# Editing a minibinder against the putative toxin Y4kP

The target was the bacterial putative toxin Y4kP.

Target sequence: MSRKRIRWTLRALRRLDEIGAYIEKDDPDAAARVVARIGTAVDALAEYPASGRPGRIKSTRELVLADIPYIIPYRISRDVEILTVMHAHQQWPQVL

Starting binder: KRPKWALELLKIALKTLLAADEYDEELAEFAAEVIKRANMTKKQAKEYKKATKKEFDEEMARR

Predicted complex (target, then binder):
């Protein structure tokens, strides 16, 4: 099986930056673990791009993390494109 | 404690830069901003951006 390339959008990277900064206020080590955990989860999509569920927005998929309350909307094309990173209780945008 | 999460974010950004078909200047600028939040100087941030560009060019030469 050929691997897909993982392409993080700038929007997704800025969201991850915001998440890290938010958690660091209370627990700097947790901030690092959460950022790393999300990165590792996304890396797995290179081998298993269809492992996320069908997304709430048409033509997207969602990687749902069971151990931390984050959801990662993405799209499969030539690459796996990471669209953003959402907290599970966050209001969902109408357009990705 | 040092902002370890910024280093994890940098790893992801660098991996994305190196995987791209073209050099992504906006992504490189984002990485430079993250370096500044890791308490690096503006000089260090410029040197990191330059080194990242060099590393990308070397990766393309290997392809």
């Amino acid at each position: 099986m050929s691997r897909k390339r993982i392409r993080w959008t700038l929007r997704a990277l800025r969201r991850l930056d915001e998440i890290g900064a938010y958690i660091e206020k209370d627990d700097p080590d947790a901030a690092a673990r959460v950022v790393a955990r999300i990165g590792t989860a996304v890396d797995a999509l290179a081998e298993y791009p269809a492992s996320g569920r069908p997304g709430r927005i048409k033509s997207t998929r969602e990687l749902v993390l069971a151990d931390i309350p984050y959801i990662i909307p993405y799209r499969i094309s030539r690459d796996v494109e990471i669209l953003t990173v959402m907290h599970a209780h966050q209001q969902w945008p109408q357009v990705l | 404690k040092r902002p370890k999460w910024a280093l994890e974010l940098l790893k992801i950004a660098l991996k994305t830069l190196l995987a791209a078909d073209e050099y992504d200047e906006e992504l490189a600028e984002f990485a430079a901003e993250v370096i500044k939040r890791a308490n690096m100087t503006k000089k260090q941030a410029k040197e990191y951006k330059k080194a990242t560009k060099k590393e990308f060019d070397e990766e393309m030469a290997r392809r």

All structures and binding effects described here are computed predictions, not experimental measurements.

## T16I

The starting binder was the first template, and its Thr16 rested against the target's Trp8. Isoleucine there ranked worse. It still touched Trp8, but the binder's Asp21 lost a salt bridge to target Arg78, which may explain the decline.

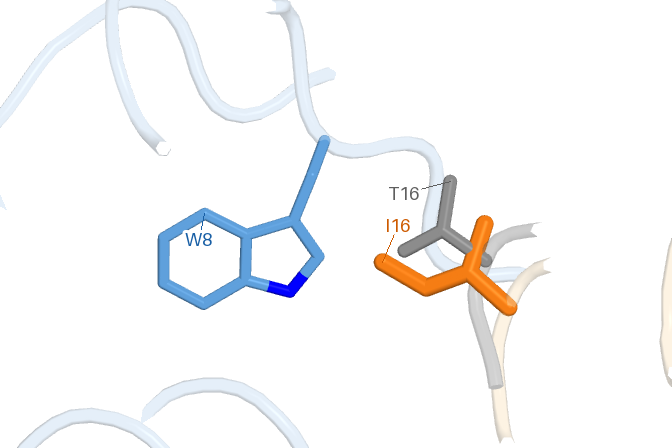
T16I beside target Trp8, with the old side chain gray, the new one orange and target residues blue. Throughout, dashed lines are the polar contacts of just the one model drawn; the description keeps to bonds found in a majority of the models.

## L9K

Lysine replaced the binder's Leu9, which lay against target Leu16 and Asp17. Predicted affinity decreased sharply, and no reliable complex emerged. Burying a charge beside Leu16 probably cost more than pairing with Asp17 could repay.

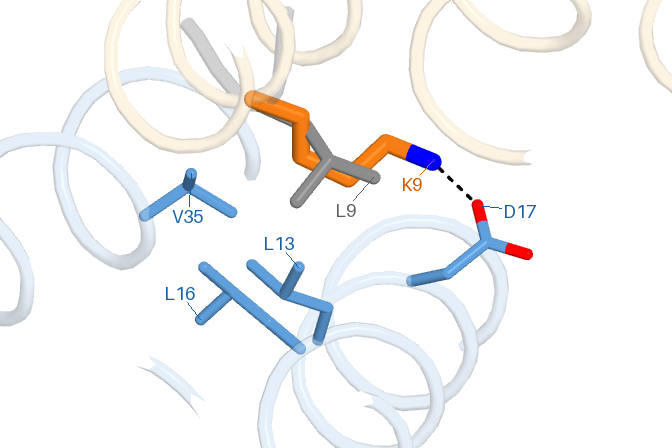
L9K with target Leu13, Leu16, Asp17 and Val35.

## K1Y/L9Y/A19E/R37K

Besides Leu9, this candidate changed the binder's Ala19, whose backbone hydrogen-bonded to target Arg5, Arg37, which paired with target Asp17, and Lys1, which had no lasting partner. It ranked far worse. The binder could not be placed with confidence, and no single edit could be blamed.

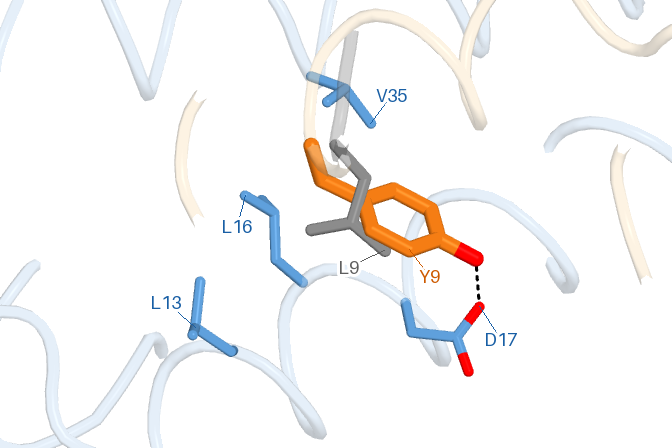
L9Y with target Leu13, Leu16, Asp17 and Val35.

## W5V/K15E/L27E/E33P

Trp5, in the binder's first helix, nestled among target Asp17, Gly20, Ala21, Glu24, Ala31, Ala32 and Val35, hydrogen-bonding to Glu24. Lys15 and Glu33 formed salt bridges with target Asp43 and Arg14 respectively, while Leu27 grazed target Leu13.

The predicted effect was strongly negative, leaving no dependable binding mode. Valine probably could not fill tryptophan's space, though the charge reversal and a helix-breaking proline may also have contributed.

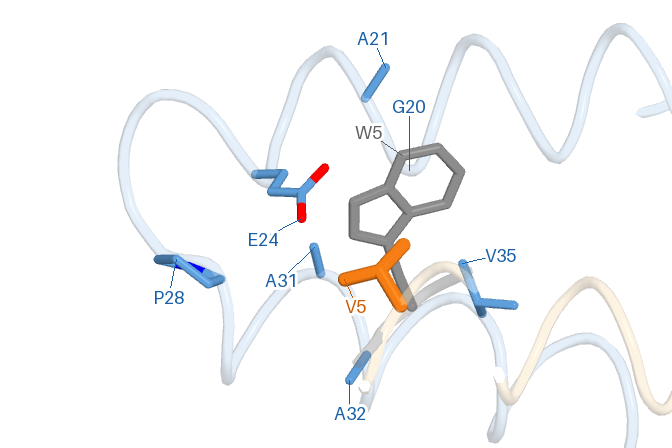
W5V with target Gly20, Ala21, Glu24, Ala31, Ala32 and Val35.

## K1Q/L9Y/I12A/R37E

Edits at Lys1, Leu9 and Arg37 accompanied one at the binder's Ile12, which contacted target Trp8 and Leu13. The set was expected to hurt. Tyr9 kept leucine's contacts and hydrogen-bonded to target Asp17, but Ala12 no longer reached Leu13 and Glu37 lost the Asp17 bridge. Such losses apparently outweighed gains elsewhere, including a bridge from binder Arg2 to Asp17.

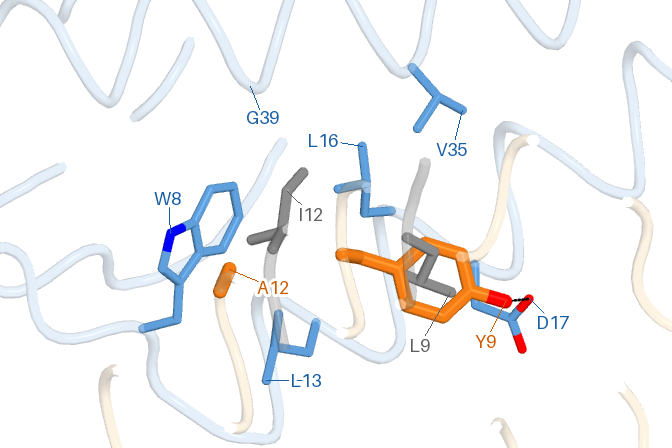
L9Y and I12A with target Trp8, Leu13, Leu16 and Asp17.

## K4R/E8Q/D21S/R37P

In the template, Lys4 paired with target Asp29, Asp21 with target Arg5 and Arg78, and Arg37 with target Asp17. Glu8 leaned on target Val35 and Ala36. Predicted affinity decreased with these replacements. All those salt bridges vanished, a plausible cause, and Gln8 retained only Ala36.

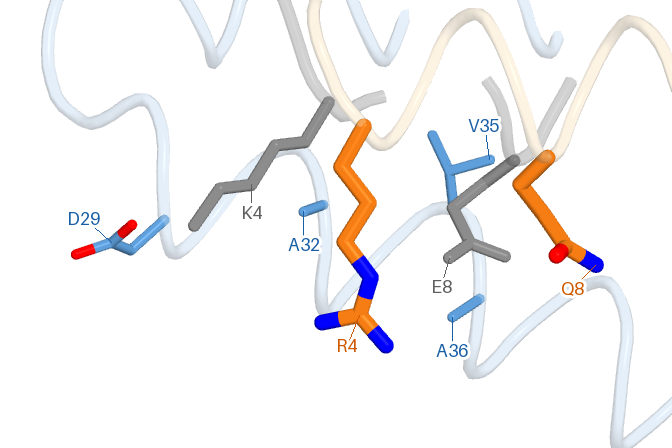
E8Q and K4R with target Asp29, Ala32, Val35 and Ala36.

## P3R

Pro3, in the binder's opening loop, only brushed target Glu24. Arginine was predicted to be harmless but no improvement, so the template stayed. Arg3 found no stable partner, suggesting that this position contributed little.

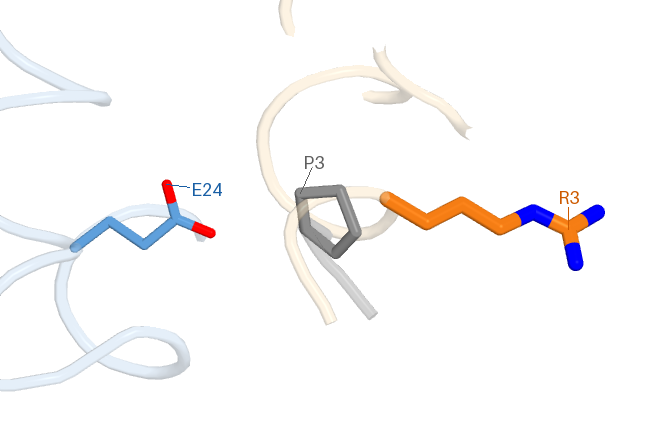
P3R near target Glu24.

## V34Y

Val34, in the binder's second helix, made no consistent contact with the target. The tyrosine candidate ranked worse. Tyr34 touched and hydrogen-bonded to target Asp17, while binder Phe30 lost its contact there, so the new ring may have displaced a more useful interaction.

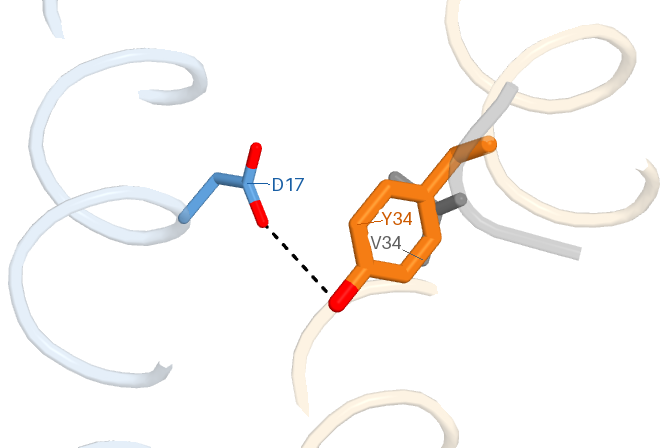
V34Y beside target Asp17.

## K1E/L9A/I12V/F30W

The binder's Phe30 lay across target Leu10, Leu13, Arg14 and Asp17. Here it grew to tryptophan, while Leu9 and Ile12 shrank and Lys1 reversed charge. The combination was predicted to be very harmful. No trustworthy complex formed, perhaps because several hydrophobic contacts were disturbed together.

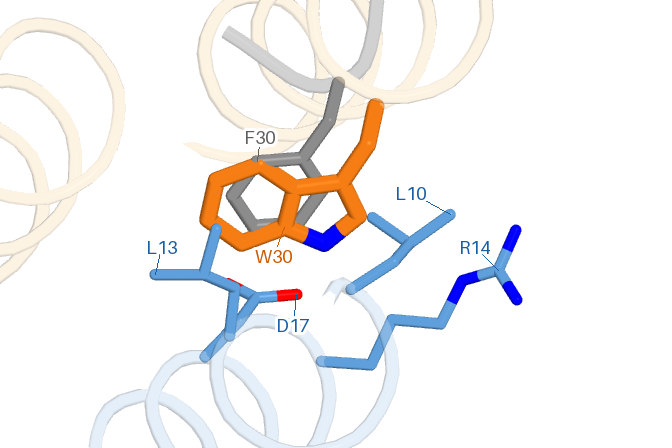
F30W with target Leu10, Leu13, Arg14 and Asp17.

## K1N/W5N/I12W/F30H

This candidate made the binder's broadly contacting Trp5 and Phe30 smaller and more polar, enlarged Ile12 beside target Trp8, and changed the free Lys1. Predicted affinity fell steeply. The binder's placement became uncertain, plausibly through lost aromatic packing or crowding at position 12.

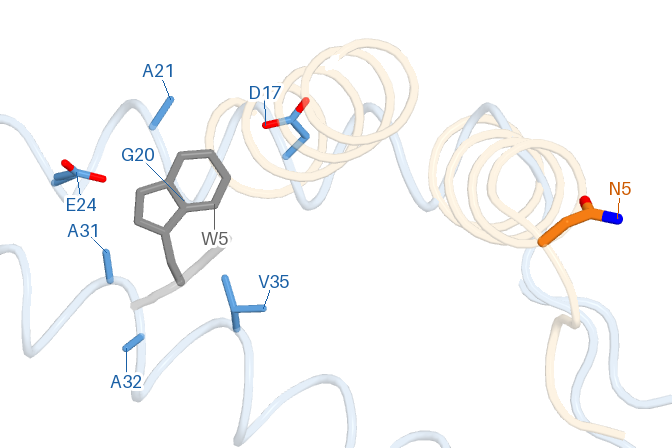
W5N, laid onto the template's pose, with target Asp17, Gly20, Ala21, Glu24, Ala31, Ala32 and Val35.

## F30I

Only Phe30 changed, exchanging the ring that covered target Leu10, Leu13, Arg14 and Asp17 for a branched side chain. The candidate ranked far worse and had no convincing bound arrangement. Hydrophobicity alone seemed insufficient here, and the ring's reach and flat face probably mattered.

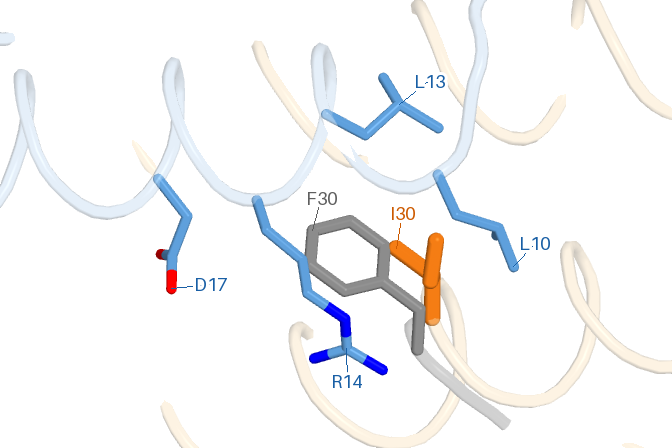
F30I with target Leu10, Leu13, Arg14 and Asp17.

## K1R/P3A/L9V/F30Y

The binder's Phe30 gained a hydroxyl, Leu9 was shortened beside target Leu16 and Asp17, and the peripheral Lys1 and Pro3 changed. The predicted effect was negative. Tyr30 kept most of the ring's packing and hydrogen-bonded to target Asp17 and the Leu13 backbone, but Val9 reached only Leu16. The new bonds may not have repaid the lost packing.

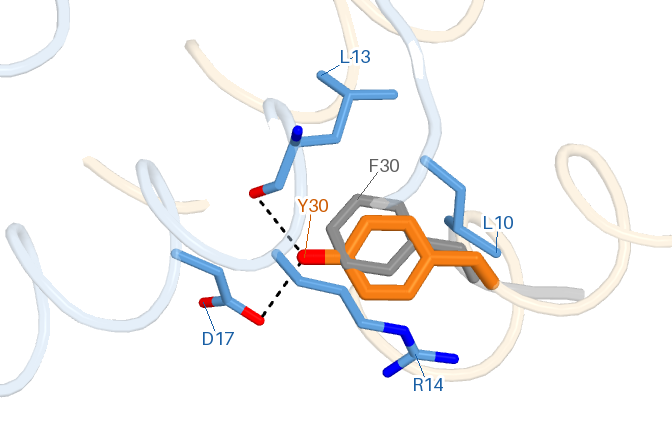
F30Y with target Leu10, Leu13, Arg14 and Asp17.

## K4V/T16I/A20I/F30Y

T16I and F30Y returned alongside edits to the binder's Lys4, the partner of target Asp29, and Ala20, a loop residue without regular contacts. Together they were expected to hurt. Val4 met target Ala32, Ile16 added target Leu13, and Tyr30 again bonded to Asp17. However, polar links to target Asp29 and Arg78 disappeared, as did Ala19's bond to Arg5, possibly outweighing those gains.

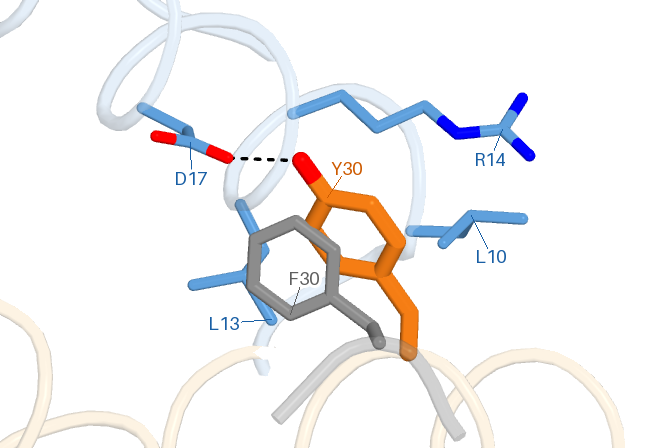
F30Y beside target Leu10, Leu13, Arg14 and Asp17.

## E8R/L9F/A20G/R37Y

These edits covered the binder's Glu8 and Leu9, which sat against target Val35, Ala36, Leu16 and Asp17, plus the unengaged Ala20 and salt-bridging Arg37. Predicted affinity decreased greatly. Arg8 and Phe9 preserved the old contacts, and Phe9 added target Leu13, but Tyr37 lost the Asp17 bridge. The contacts alone did not explain so large a drop.

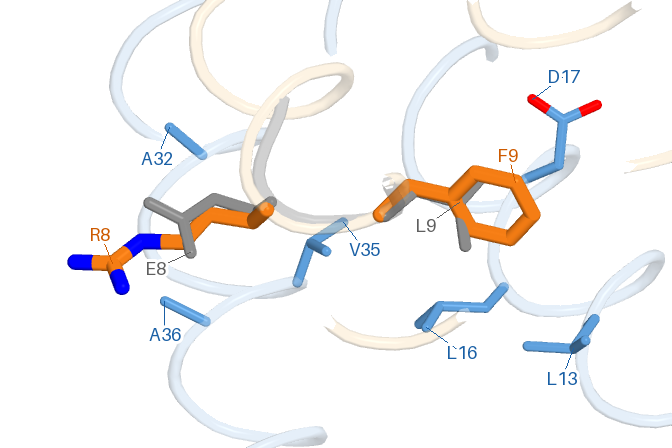
L9F and E8R with target Leu13, Leu16, Asp17, Ala32, Val35 and Ala36.

## A19R

Ala19, at the end of the binder's first helix, met target Arg5 only through a backbone hydrogen bond. Arginine ranked far better, and this candidate became the template.

Arg19 kept that bond, settled against target Arg5 and Ile6, and hydrogen-bonded to the Ile6 backbone. Its length and hydrogen-bond donors probably suited the target's strand, despite the positive charge on Arg5.

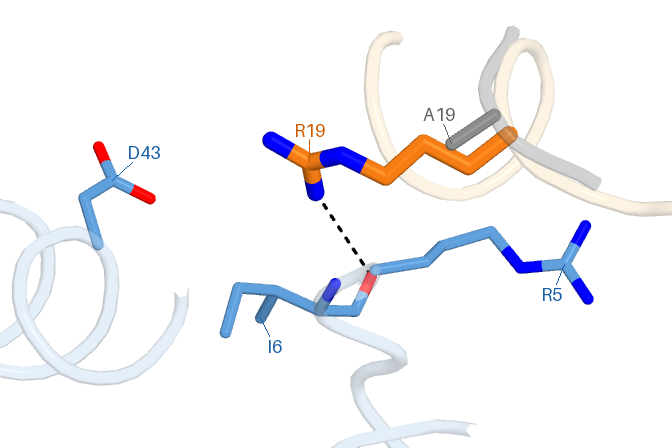
A19R with target Arg5, Ile6 and Asp43.

## R2I/R19A/L27I/N39G

The new template's Arg19, lying along target Arg5 and Ile6, reverted to alanine. Of the other edited residues, Leu27 skimmed target Leu13, while Arg2 and Asn39 had no persistent contacts. The set was predicted to be helpful and was carried forward as the template.

Ala19 retained only its backbone bond, but Ile27 engaged target Leu10 and Leu13, and binder Glu26 also reached Leu10. Ile2 and Gly39 remained unengaged. Better coverage of the two leucines may have compensated for losing arginine, although no edit was isolated and the reversion itself need not have helped.

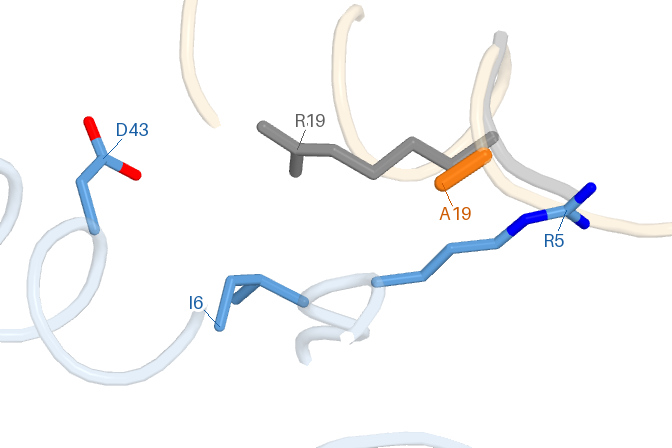
R19A with target Arg5, Ile6 and Asp43.

## W5Y/A6L/I27V/Q44E

This candidate changed the binder's Trp5, bonded to target Glu24, and Ile27, on target Leu10 and Leu13, plus Ala6 and Gln44, which lacked steady partners. Predicted affinity was essentially unchanged, so the template stayed.

Tyr5 kept most of tryptophan's contacts and hydrogen-bonded to target Asp17 instead, suggesting that another aromatic could serve. Val27 lost Leu10, perhaps offset by a salt bridge from binder Lys4 to target Asp29.

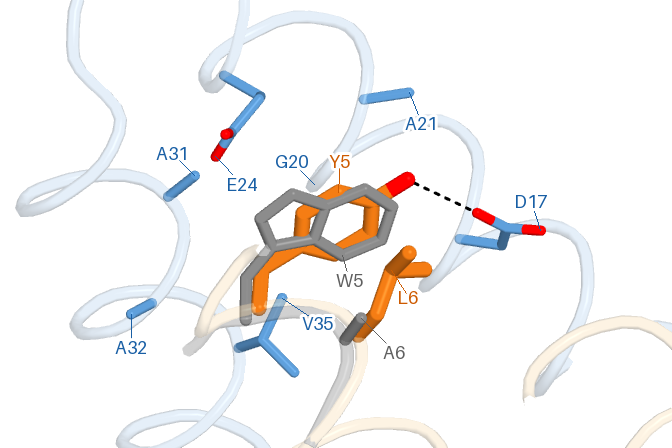
W5Y and A6L with target Asp17, Gly20, Ala21, Glu24, Ala31, Ala32 and Val35.

## What Y4kP wants from a binder

The best design carried R2I/L27I/N39G, ranked far better than the start and had a confidently predicted interface.

Final binder: KIPKWALELLKIALKTLLAADEYDEEIAEFAAEVIKRAGMTKKQAKEYKKATKKEFDEEMARR

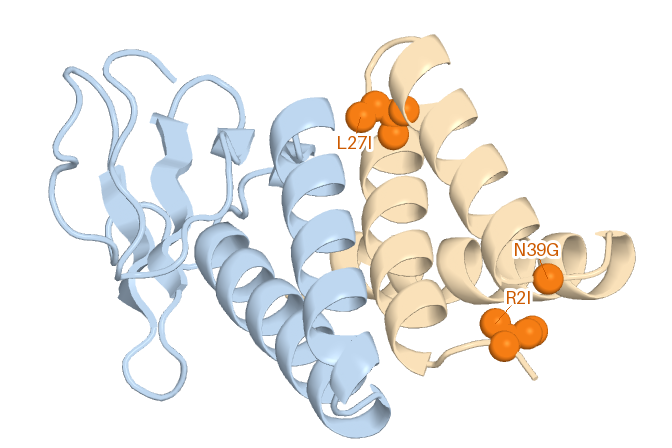
The final complex, with the target pale blue, the binder pale orange and side chains that differ from the start as orange spheres.

On the binder's first helix, the predictions favored an aromatic at position 5 against target Gly20, Ala21 and Val35, leucine at 9 against target Leu16, and Ile12 and Thr16 beside target Trp8. Position 19 supplied a backbone bond to target Arg5. Arginine there was strongly favored as a single edit, although the best design had alanine.

On the second helix, they favored phenylalanine at 30 and, less certainly, isoleucine at 27, both covering target Leu10 and Leu13. Complementary charges framed this core, with binder Arg37 facing target Asp17 and the binder's loop residue Asp21 facing target Arg5 and Arg78.

The predictions argued against lysine at 9, isoleucine at 16 or 30, and tyrosine at 34. Combined edits also cautioned against small residues at 5 and removing the framing salt bridges. Extra contacts were often a poor trade when established ones were lost.